Researcher: The surface this antibody Fv covers combines a helical stretch, several strands and an acidic loop. It belongs to a DUF6751 family protein from Oscillospiraceae.

Target: MIKAIETVTVVNHTLDGDDDIFRCTVVRGASWYWQNNVSVSESGLNSARLLKCRIPAGNVPEGLTVNPGDKIVLGALESVSAEEFGELAHTHESATVLDVHRNLFGVNRHIYIEGA

Starting design: VH: QVQLQQSDAELVKPGASVKISCKASGYTFTSKAIHWVKQKPEQGLEWIGYIFPKNGKTKYNEKFKGKATLTADKSSSTAYMQLNSLTSEDSAVYFCKMNAAGYWGQGTTLTVSS VL: DIVMTQSQKFMSTSLGNRVSVTCKASQNVGRLLAWFQQKPGQSPKTLIYSASSRFSGVPDRFTGSGSGTDFTLTINNVQSEDLAEYFCQQYDDLPFTFGGGTKLEIK

Structure prediction before any mutation:
Amino acid sequence: MIKAIETVTVVNHTLDGDDDIFRCTVVRGASWYWQNNVSVSESGLNSARLLKCRIPAGNVPEGLTVNPGDKIVLGALESVSAEEFGELAHTHESATVLDVHRNLFGVNRHIYIEGA
Amino acid sequence: QVQLQQSDAELVKPGASVKISCKASGYTFTSKAIHWVKQKPEQGLEWIGYIFPKNGKTKYNEKFKGKATLTADKSSSTAYMQLNSLTSEDSAVYFCKMNAAGYWGQGTTLTVSS
Amino acid sequence: DIVMTQSQKFMSTSLGNRVSVTCKASQNVGRLLAWFQQKPGQSPKTLIYSASSRFSGVPDRFTGSGSGTDFTLTINNVQSEDLAEYFCQQYDDLPFTFGGGTKLEIK
Repeated sequence: MIKAIETVTVVNHTLDGDDDIFRCTVVRGASWYWQNNVSVSESGLNSARLLKCRIPAGNVPEGLTVNPGDKIVLGALESVSAEEFGELAHTHESATVLDVHRNLFGVNRHIYIEGA
Repeated sequence: QVQLQQSDAELVKPGASVKISCKASGYTFTSKAIHWVKQKPEQGLEWIGYIFPKNGKTKYNEKFKGKATLTADKSSSTAYMQLNSLTSEDSAVYFCKMNAAGYWGQGTTLTVSS
Repeated sequence: DIVMTQSQKFMSTSLGNRVSVTCKASQNVGRLLAWFQQKPGQSPKTLIYSASSRFSGVPDRFTGSGSGTDFTLTINNVQSEDLAEYFCQQYDDLPFTFGGGTKLEIK
């Protein structure tokens, strides 16, 4: 089904006291593909990119959570400060998670993530 | 407890430079970034940049590159912002702030008068 | 840059009422949104961070809600000391940006 050879990082936002904390989970063995969508609107042609990321079930780290609004980043990140989180779109290939599907039955069990 | 104490108001002439200080107390200075914000009544609030005192890392809003220089002195727990080549457009109140969404300094009013 | 829009520049209310200040982001900022209060002649103070978390010392009558692009600051039981300007700020992506502000008048 998928060539899951990429390393990606899921970045979850949590709180500790008055501090914003960004927890990184490195996932080894994911697919990472940008789909270019072109649409026609009243103002002309529109182009948008949709990230499609798949993590085979066998590669899902224990305790991984992925929710809409999280970030997914190509590569390994061990930690991120709040200020560094604000830099991610400028320093790494990344997307904001829009949707998550857990395909946990059948022969190709995986987590499917769409981002932009 | 947490306090950011800024230097006094400045009245300066065009073309000069100014250095605004922000002295931190009540927390570990090196553990949090110091952000700087400009406020003008007609233009609202603008983020200038941040410095992380532990290692001196800075980032600037592109609008303020070349205008502002951020530094920090760990021994005095004080952050500084230098503004160069002042014009009337630089007249504003300038704030330091701990973290992106934390404690604010009291503000330093800068008046650039031709 | 992410544009933060506060569509109401002025709002007027009476003591004890509930008022809501809105803020819209031009792109998804998750929950990385703060609300600040600035009383006349004073520096801003942080009310809300992470969209809905009250900062230390902030009264329970201030609540934040929303995620993504649409955010609301709700002030219940408005008091006379709530006369102020209210700003939102996103801190999801550099440069961090502020809304234009909403001035709350009482009475």

Modeller: The structures and binding outcomes here all come from computation, with nothing measured. Numbering runs sequentially along each chain. Antibody residues are marked heavy or light, and unmarked ones are the target's. Each round alters the template, the best design so far.

Researcher: Light S50 rests against L15. What does S to T at position 50 do?

Modeller: It is predicted to diminish binding sharply, leaving no reliable pose. Threonine's extra methyl may crowd a tight spot. We keep serine.

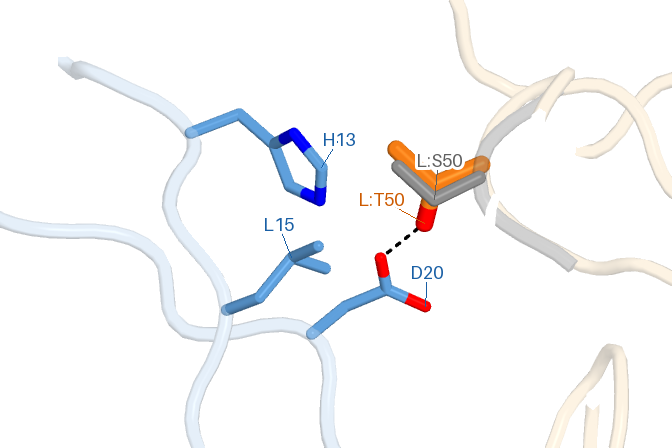
Light S to T at position 50 near H13, L15 and D20, with old side chain gray, new orange and target blue. These views use one predicted model apiece and draw its polar contacts as dashes; a bond that most other predictions lack is treated as absent in the text.

Researcher: Heavy K32 forms a salt bridge with D19. What about K to R at position 32?

Modeller: Predicted binding diminishes greatly, and the complex becomes uncertain. The charge is preserved, so arginine's broader tip may be the problem. Lysine stays.

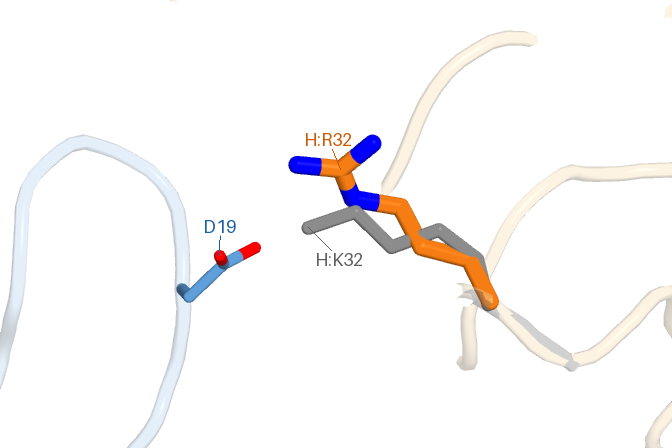
Heavy K to R at position 32, overlaid on the template's pose, with D19.

Researcher: Light D92 pairs with the charge of K71. And D to N at position 92?

Modeller: That is predicted to boost binding, and becomes the template. Light N92 hydrogen-bonds to T96 and, through its backbone, to K71. Light D93 gives up its bond to H90 and takes over the salt bridge, so the neutral amide seemingly adds hydrogen bonding without sacrificing the charge pair.

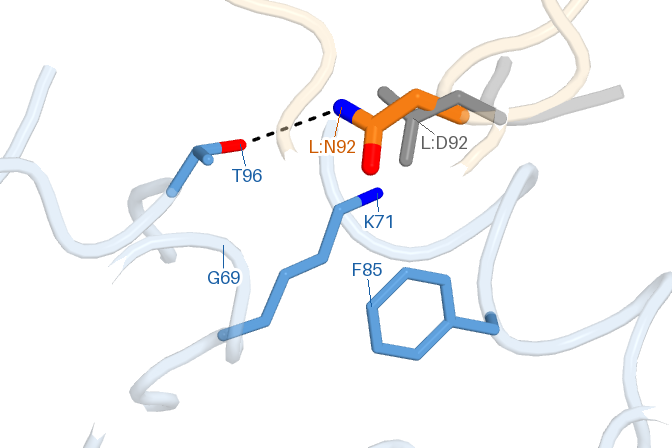
Light D to N at position 92, with G69, K71, F85 and T96.

Researcher: Light Y49, a framework residue, lies against L15 and D18 and hydrogen-bonds to the G17 backbone. What follows from Y to D at position 49?

Modeller: Modelled binding is greatly diminished, with no dependable pose, so we discard it. Losing the ring and placing a negative charge near D18 and D20 probably both hurt.

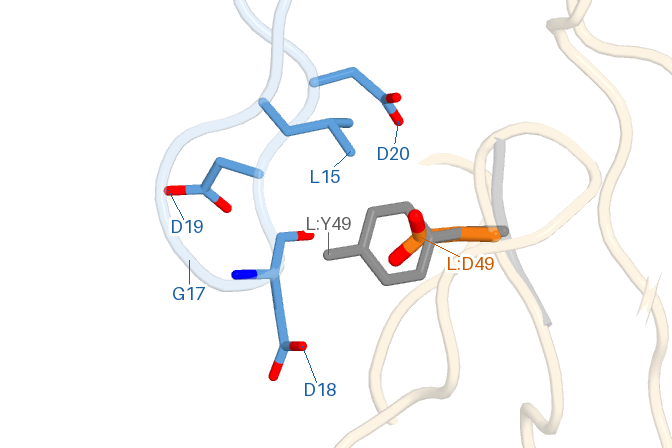
Light Y to D at position 49, overlaid on the template's pose, with L15, G17, D18 and D20.

Researcher: Next come heavy A to I at position 100 and light L to I at position 94. The alanine grazes E83. The leucine touches G86 and E87, and its backbone bonds to G86 and H90.

Modeller: Together they are predicted to boost binding, and both enter the template. Heavy I100 packs against A82 and E83. Light I94 keeps the backbone bonds and leans on E87 and H90, while light F96 now meets G86. Closer packing along the helix is a plausible cause, though neither mutation is isolated.

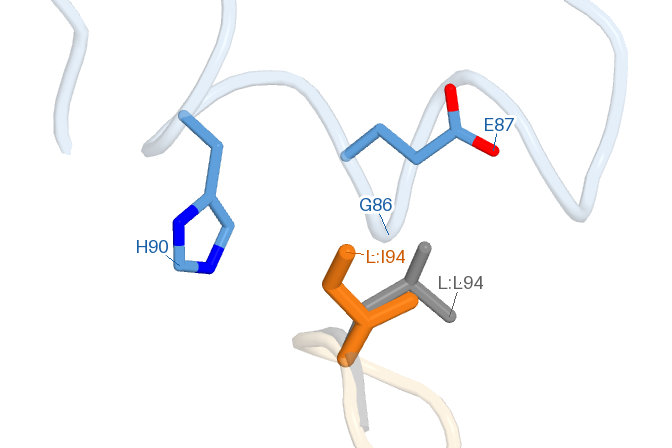
Light L to I at position 94, with G86, E87 and H90.

Researcher: Heavy A33 touches E83, and heavy K57 forms salt bridges with E84 and E87. How do A to F at position 33 and K to W at position 57 fare?

Modeller: They are predicted to diminish binding severely and are dropped. No trustworthy pose emerges. Phenylalanine may be too large, and tryptophan cannot pair with the glutamates' charges, so either could be responsible.

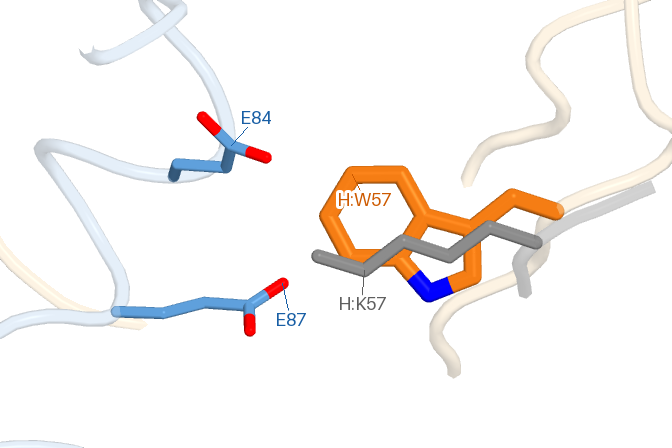
Heavy K to W at position 57, with E84 and E87.

Researcher: Light N92 bonds to K71 and T96, and light I94 sits against E87 and H90. What about N to E at position 92 with I to Y at position 94?

Modeller: Computed binding diminishes steeply and the placement is uncertain, so the template stands. The longer side chain, the bulky ring or both may fit poorly.

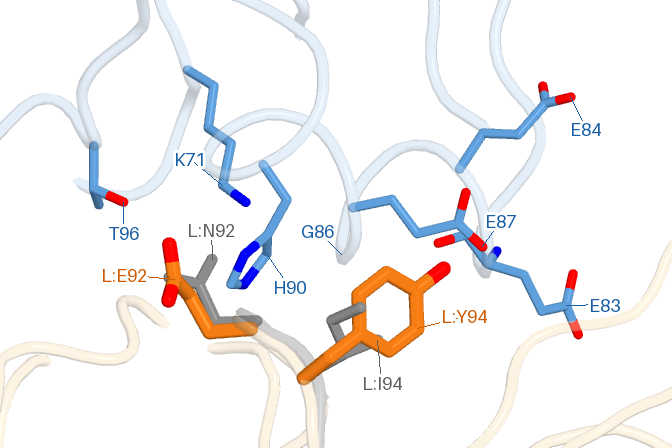
Light N to E at position 92 and I to Y at position 94, overlaid on the template's pose, with K71, E87, H90 and T96.

Researcher: Light S53 only brushes L15. What does S to R at position 53 bring?

Modeller: Predicted binding is essentially unchanged, and we keep serine. Arginine packs against L15, but light Y49 loses that contact, and light F55 and light S56 lose contacts with D18. The gain and losses may cancel.

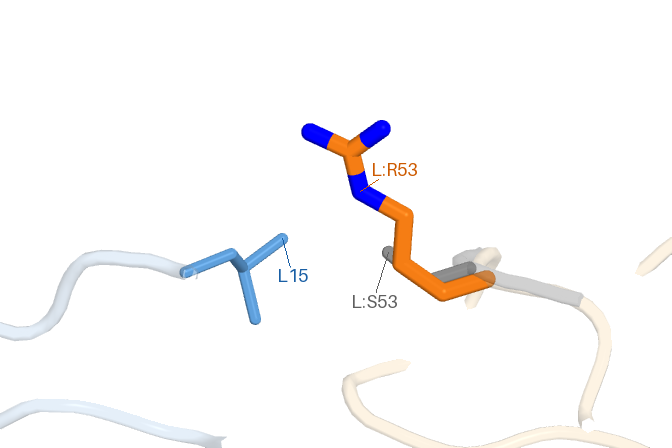
Light S to R at position 53, with L15.

Researcher: Light L32 nestles against H13, F22 and F85. What if L to P at position 32 accompanies S to T at light position 53, beside L15?

Modeller: The pair is predicted to diminish binding and is set aside. Threonine reaches L15, but proline loses H13. Light S50 gains a bond to H13, while hydrogen bonds to D18 and T96 disappear. Proline may distort its loop, though the mutations cannot be separated.

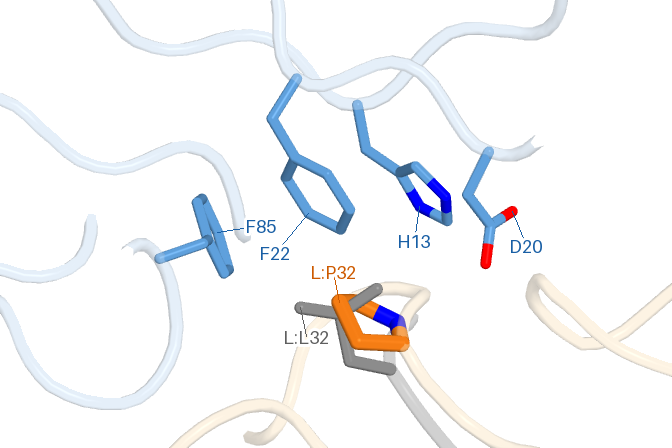
Light L to P at position 32, with H13, F22 and F85.

Researcher: Heavy I100 covers A82 and E83, and light F55 lies against D18. What about I to K at position 100 with F to R at position 55?

Modeller: Predicted binding diminishes markedly, so neither stays. Lysine touches A82 and bonds to its backbone, but both it and heavy H35 stop packing against E83. Arginine hardly reaches D18. Neither forms a salt bridge, so packing seems to be lost for little return.

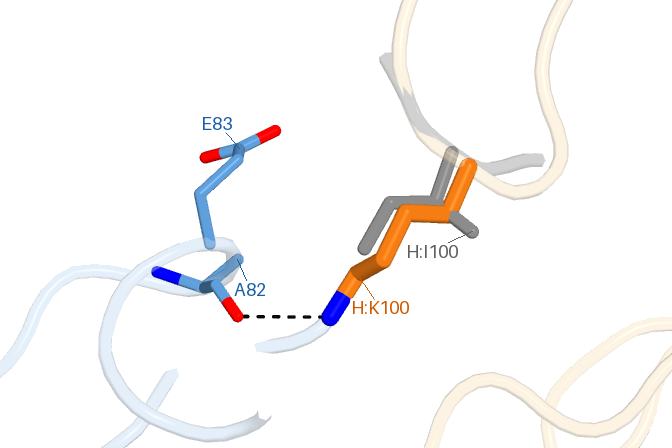
Heavy I to K at position 100, with A82 and E83.

Researcher: And I to Y at light position 94 alone, where isoleucine meets E87 and H90?

Modeller: This is predicted to diminish binding, so isoleucine remains. Tyrosine makes the same contacts, which leaves the decline unexplained. The earlier pair fared worse still, suggesting that light E92 added its own penalty.

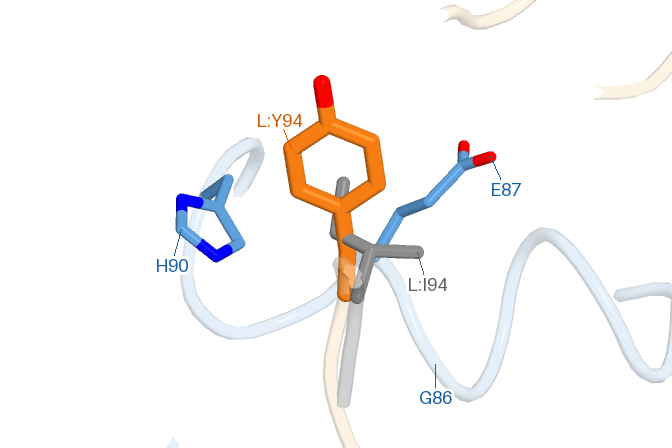
Light I to Y at position 94, with G86, E87 and H90.

Researcher: Now take heavy I to L at position 100, against A82 and E83, with light S to G at position 50, which here skims H13, L15 and D20.

Modeller: Binding is expected to diminish, and we retain the template. Leucine loses E83 and glycine loses L15. Light R31 gains a bond to the H13 backbone, but light N92 releases T96. Poorer packing at either mutated site could explain it.

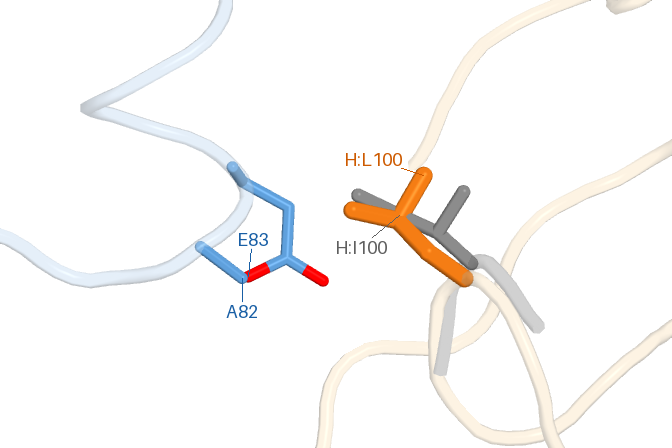
Heavy I to L at position 100, with A82 and E83.

Researcher: Light L32 touches H13, F22 and F85, while light Y49 touches L15 and bonds to G17 and D18. What about L to R at position 32 with Y to F at position 49?

Modeller: The combination is predicted to boost binding and becomes the template. Arginine keeps leucine's packing and adds hydrogen bonds to H13 and the G69 backbone. Phenylalanine gives up tyrosine's bonds but lies against L15, D18 and D20. Heavy N99 also bonds to D19, and the light S56 backbone to D18. Arginine's long stem and polar tip may suit this mixed patch, but the credit belongs to the pair.

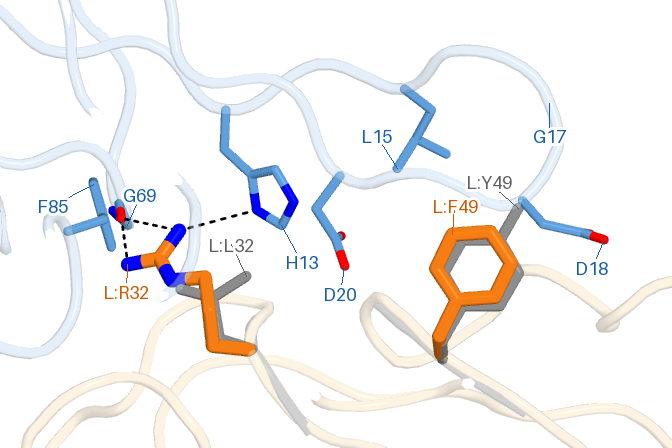
Light L to R at position 32 and Y to F at position 49, with H13, L15, D18, G69 and F85.

Researcher: Light F49 covers L15, D18 and D20, and light N92 bonds to K71 and T96. What happens with F to Y at position 49 and N to D at position 92?

Modeller: Predicted binding holds about level, so the template stays. Tyrosine regains the G17 bond but loses D20. Aspartate loses T96 and takes the K71 salt bridge from light D93, which returns to H90. These look like comparable arrangements, hinting that light R32 matters more in the preceding gain.

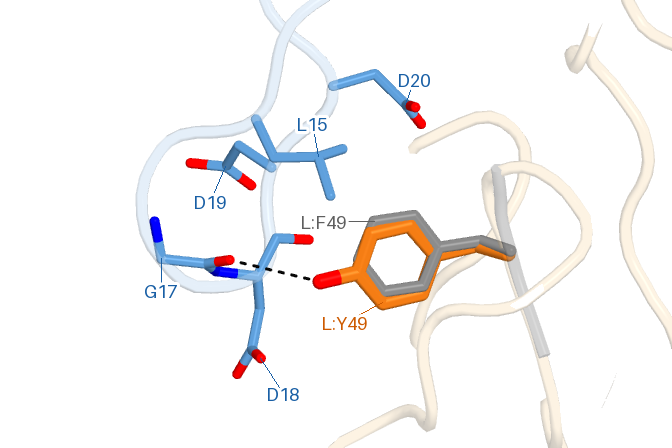
Light F to Y at position 49, with L15, G17, D18 and D20.

Researcher: Light F96 rests on G86. What about F to L at position 96?

Modeller: A large loss: it is predicted to diminish binding, with no credible pose, and is rejected. Glycine leaves the helix backbone exposed, and a flat ring may cover it better than leucine can.

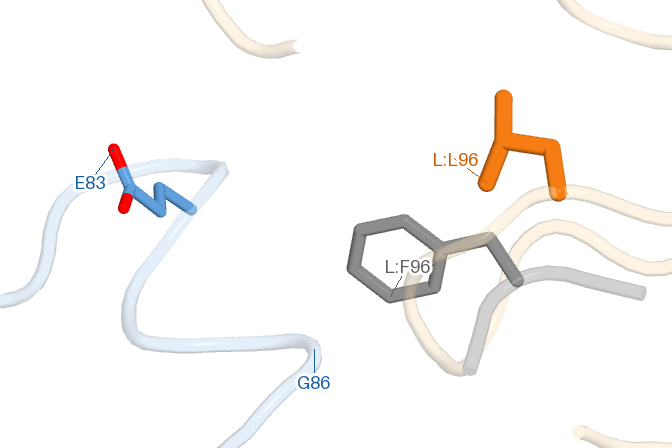
Light F to L at position 96, with E83 and G86.

Researcher: Which design comes out best overall?

Modeller: The template carrying heavy I100 and light R32, F49, N92 and I94. Its modelled interface is confident, and its mutations are predicted to boost binding greatly over the start.

Final design: VH: QVQLQQSDAELVKPGASVKISCKASGYTFTSKAIHWVKQKPEQGLEWIGYIFPKNGKTKYNEKFKGKATLTADKSSSTAYMQLNSLTSEDSAVYFCKMNIAGYWGQGTTLTVSS VL: DIVMTQSQKFMSTSLGNRVSVTCKASQNVGRRLAWFQQKPGQSPKTLIFSASSRFSGVPDRFTGSGSGTDFTLTINNVQSEDLAEYFCQQYNDIPFTFGGGTKLEIK

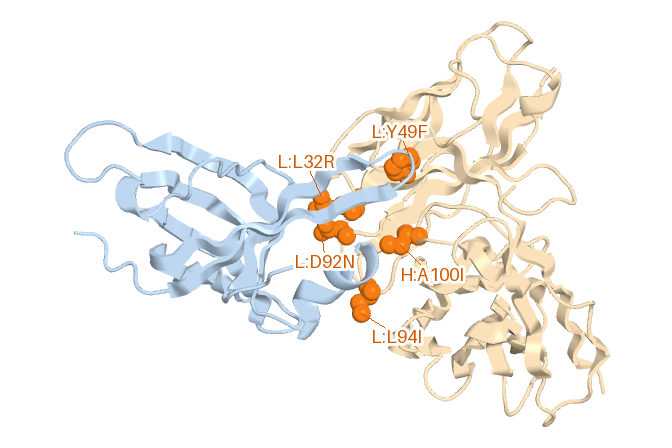
The final complex, with target pale blue, binder pale orange and side chains differing from the start as orange spheres.

Researcher: What does this target want from a binder?

Modeller: Along the helix, the predictions favor close packing from heavy I100, light I94 and light F96, with heavy H35 and heavy Y50 bonding to E83 and E87. They favor lysines at heavy 32 and 57, facing D19 and the helix glutamates.

Across the strands and loop, they favor light R32 against H13, F22 and F85, an aromatic ring at light 49 and serine at light 50. Light 92 suits asparagine or aspartate, with an aspartate there or at light 93 to meet K71.

They disfavor an acid at light 49, tyrosine at light 94 and, less certainly, bulk at heavy 33. Even conservative swaps at heavy 32, light 50 and light 96 fare badly, and extra positive charge is no assured gain on this acidic surface.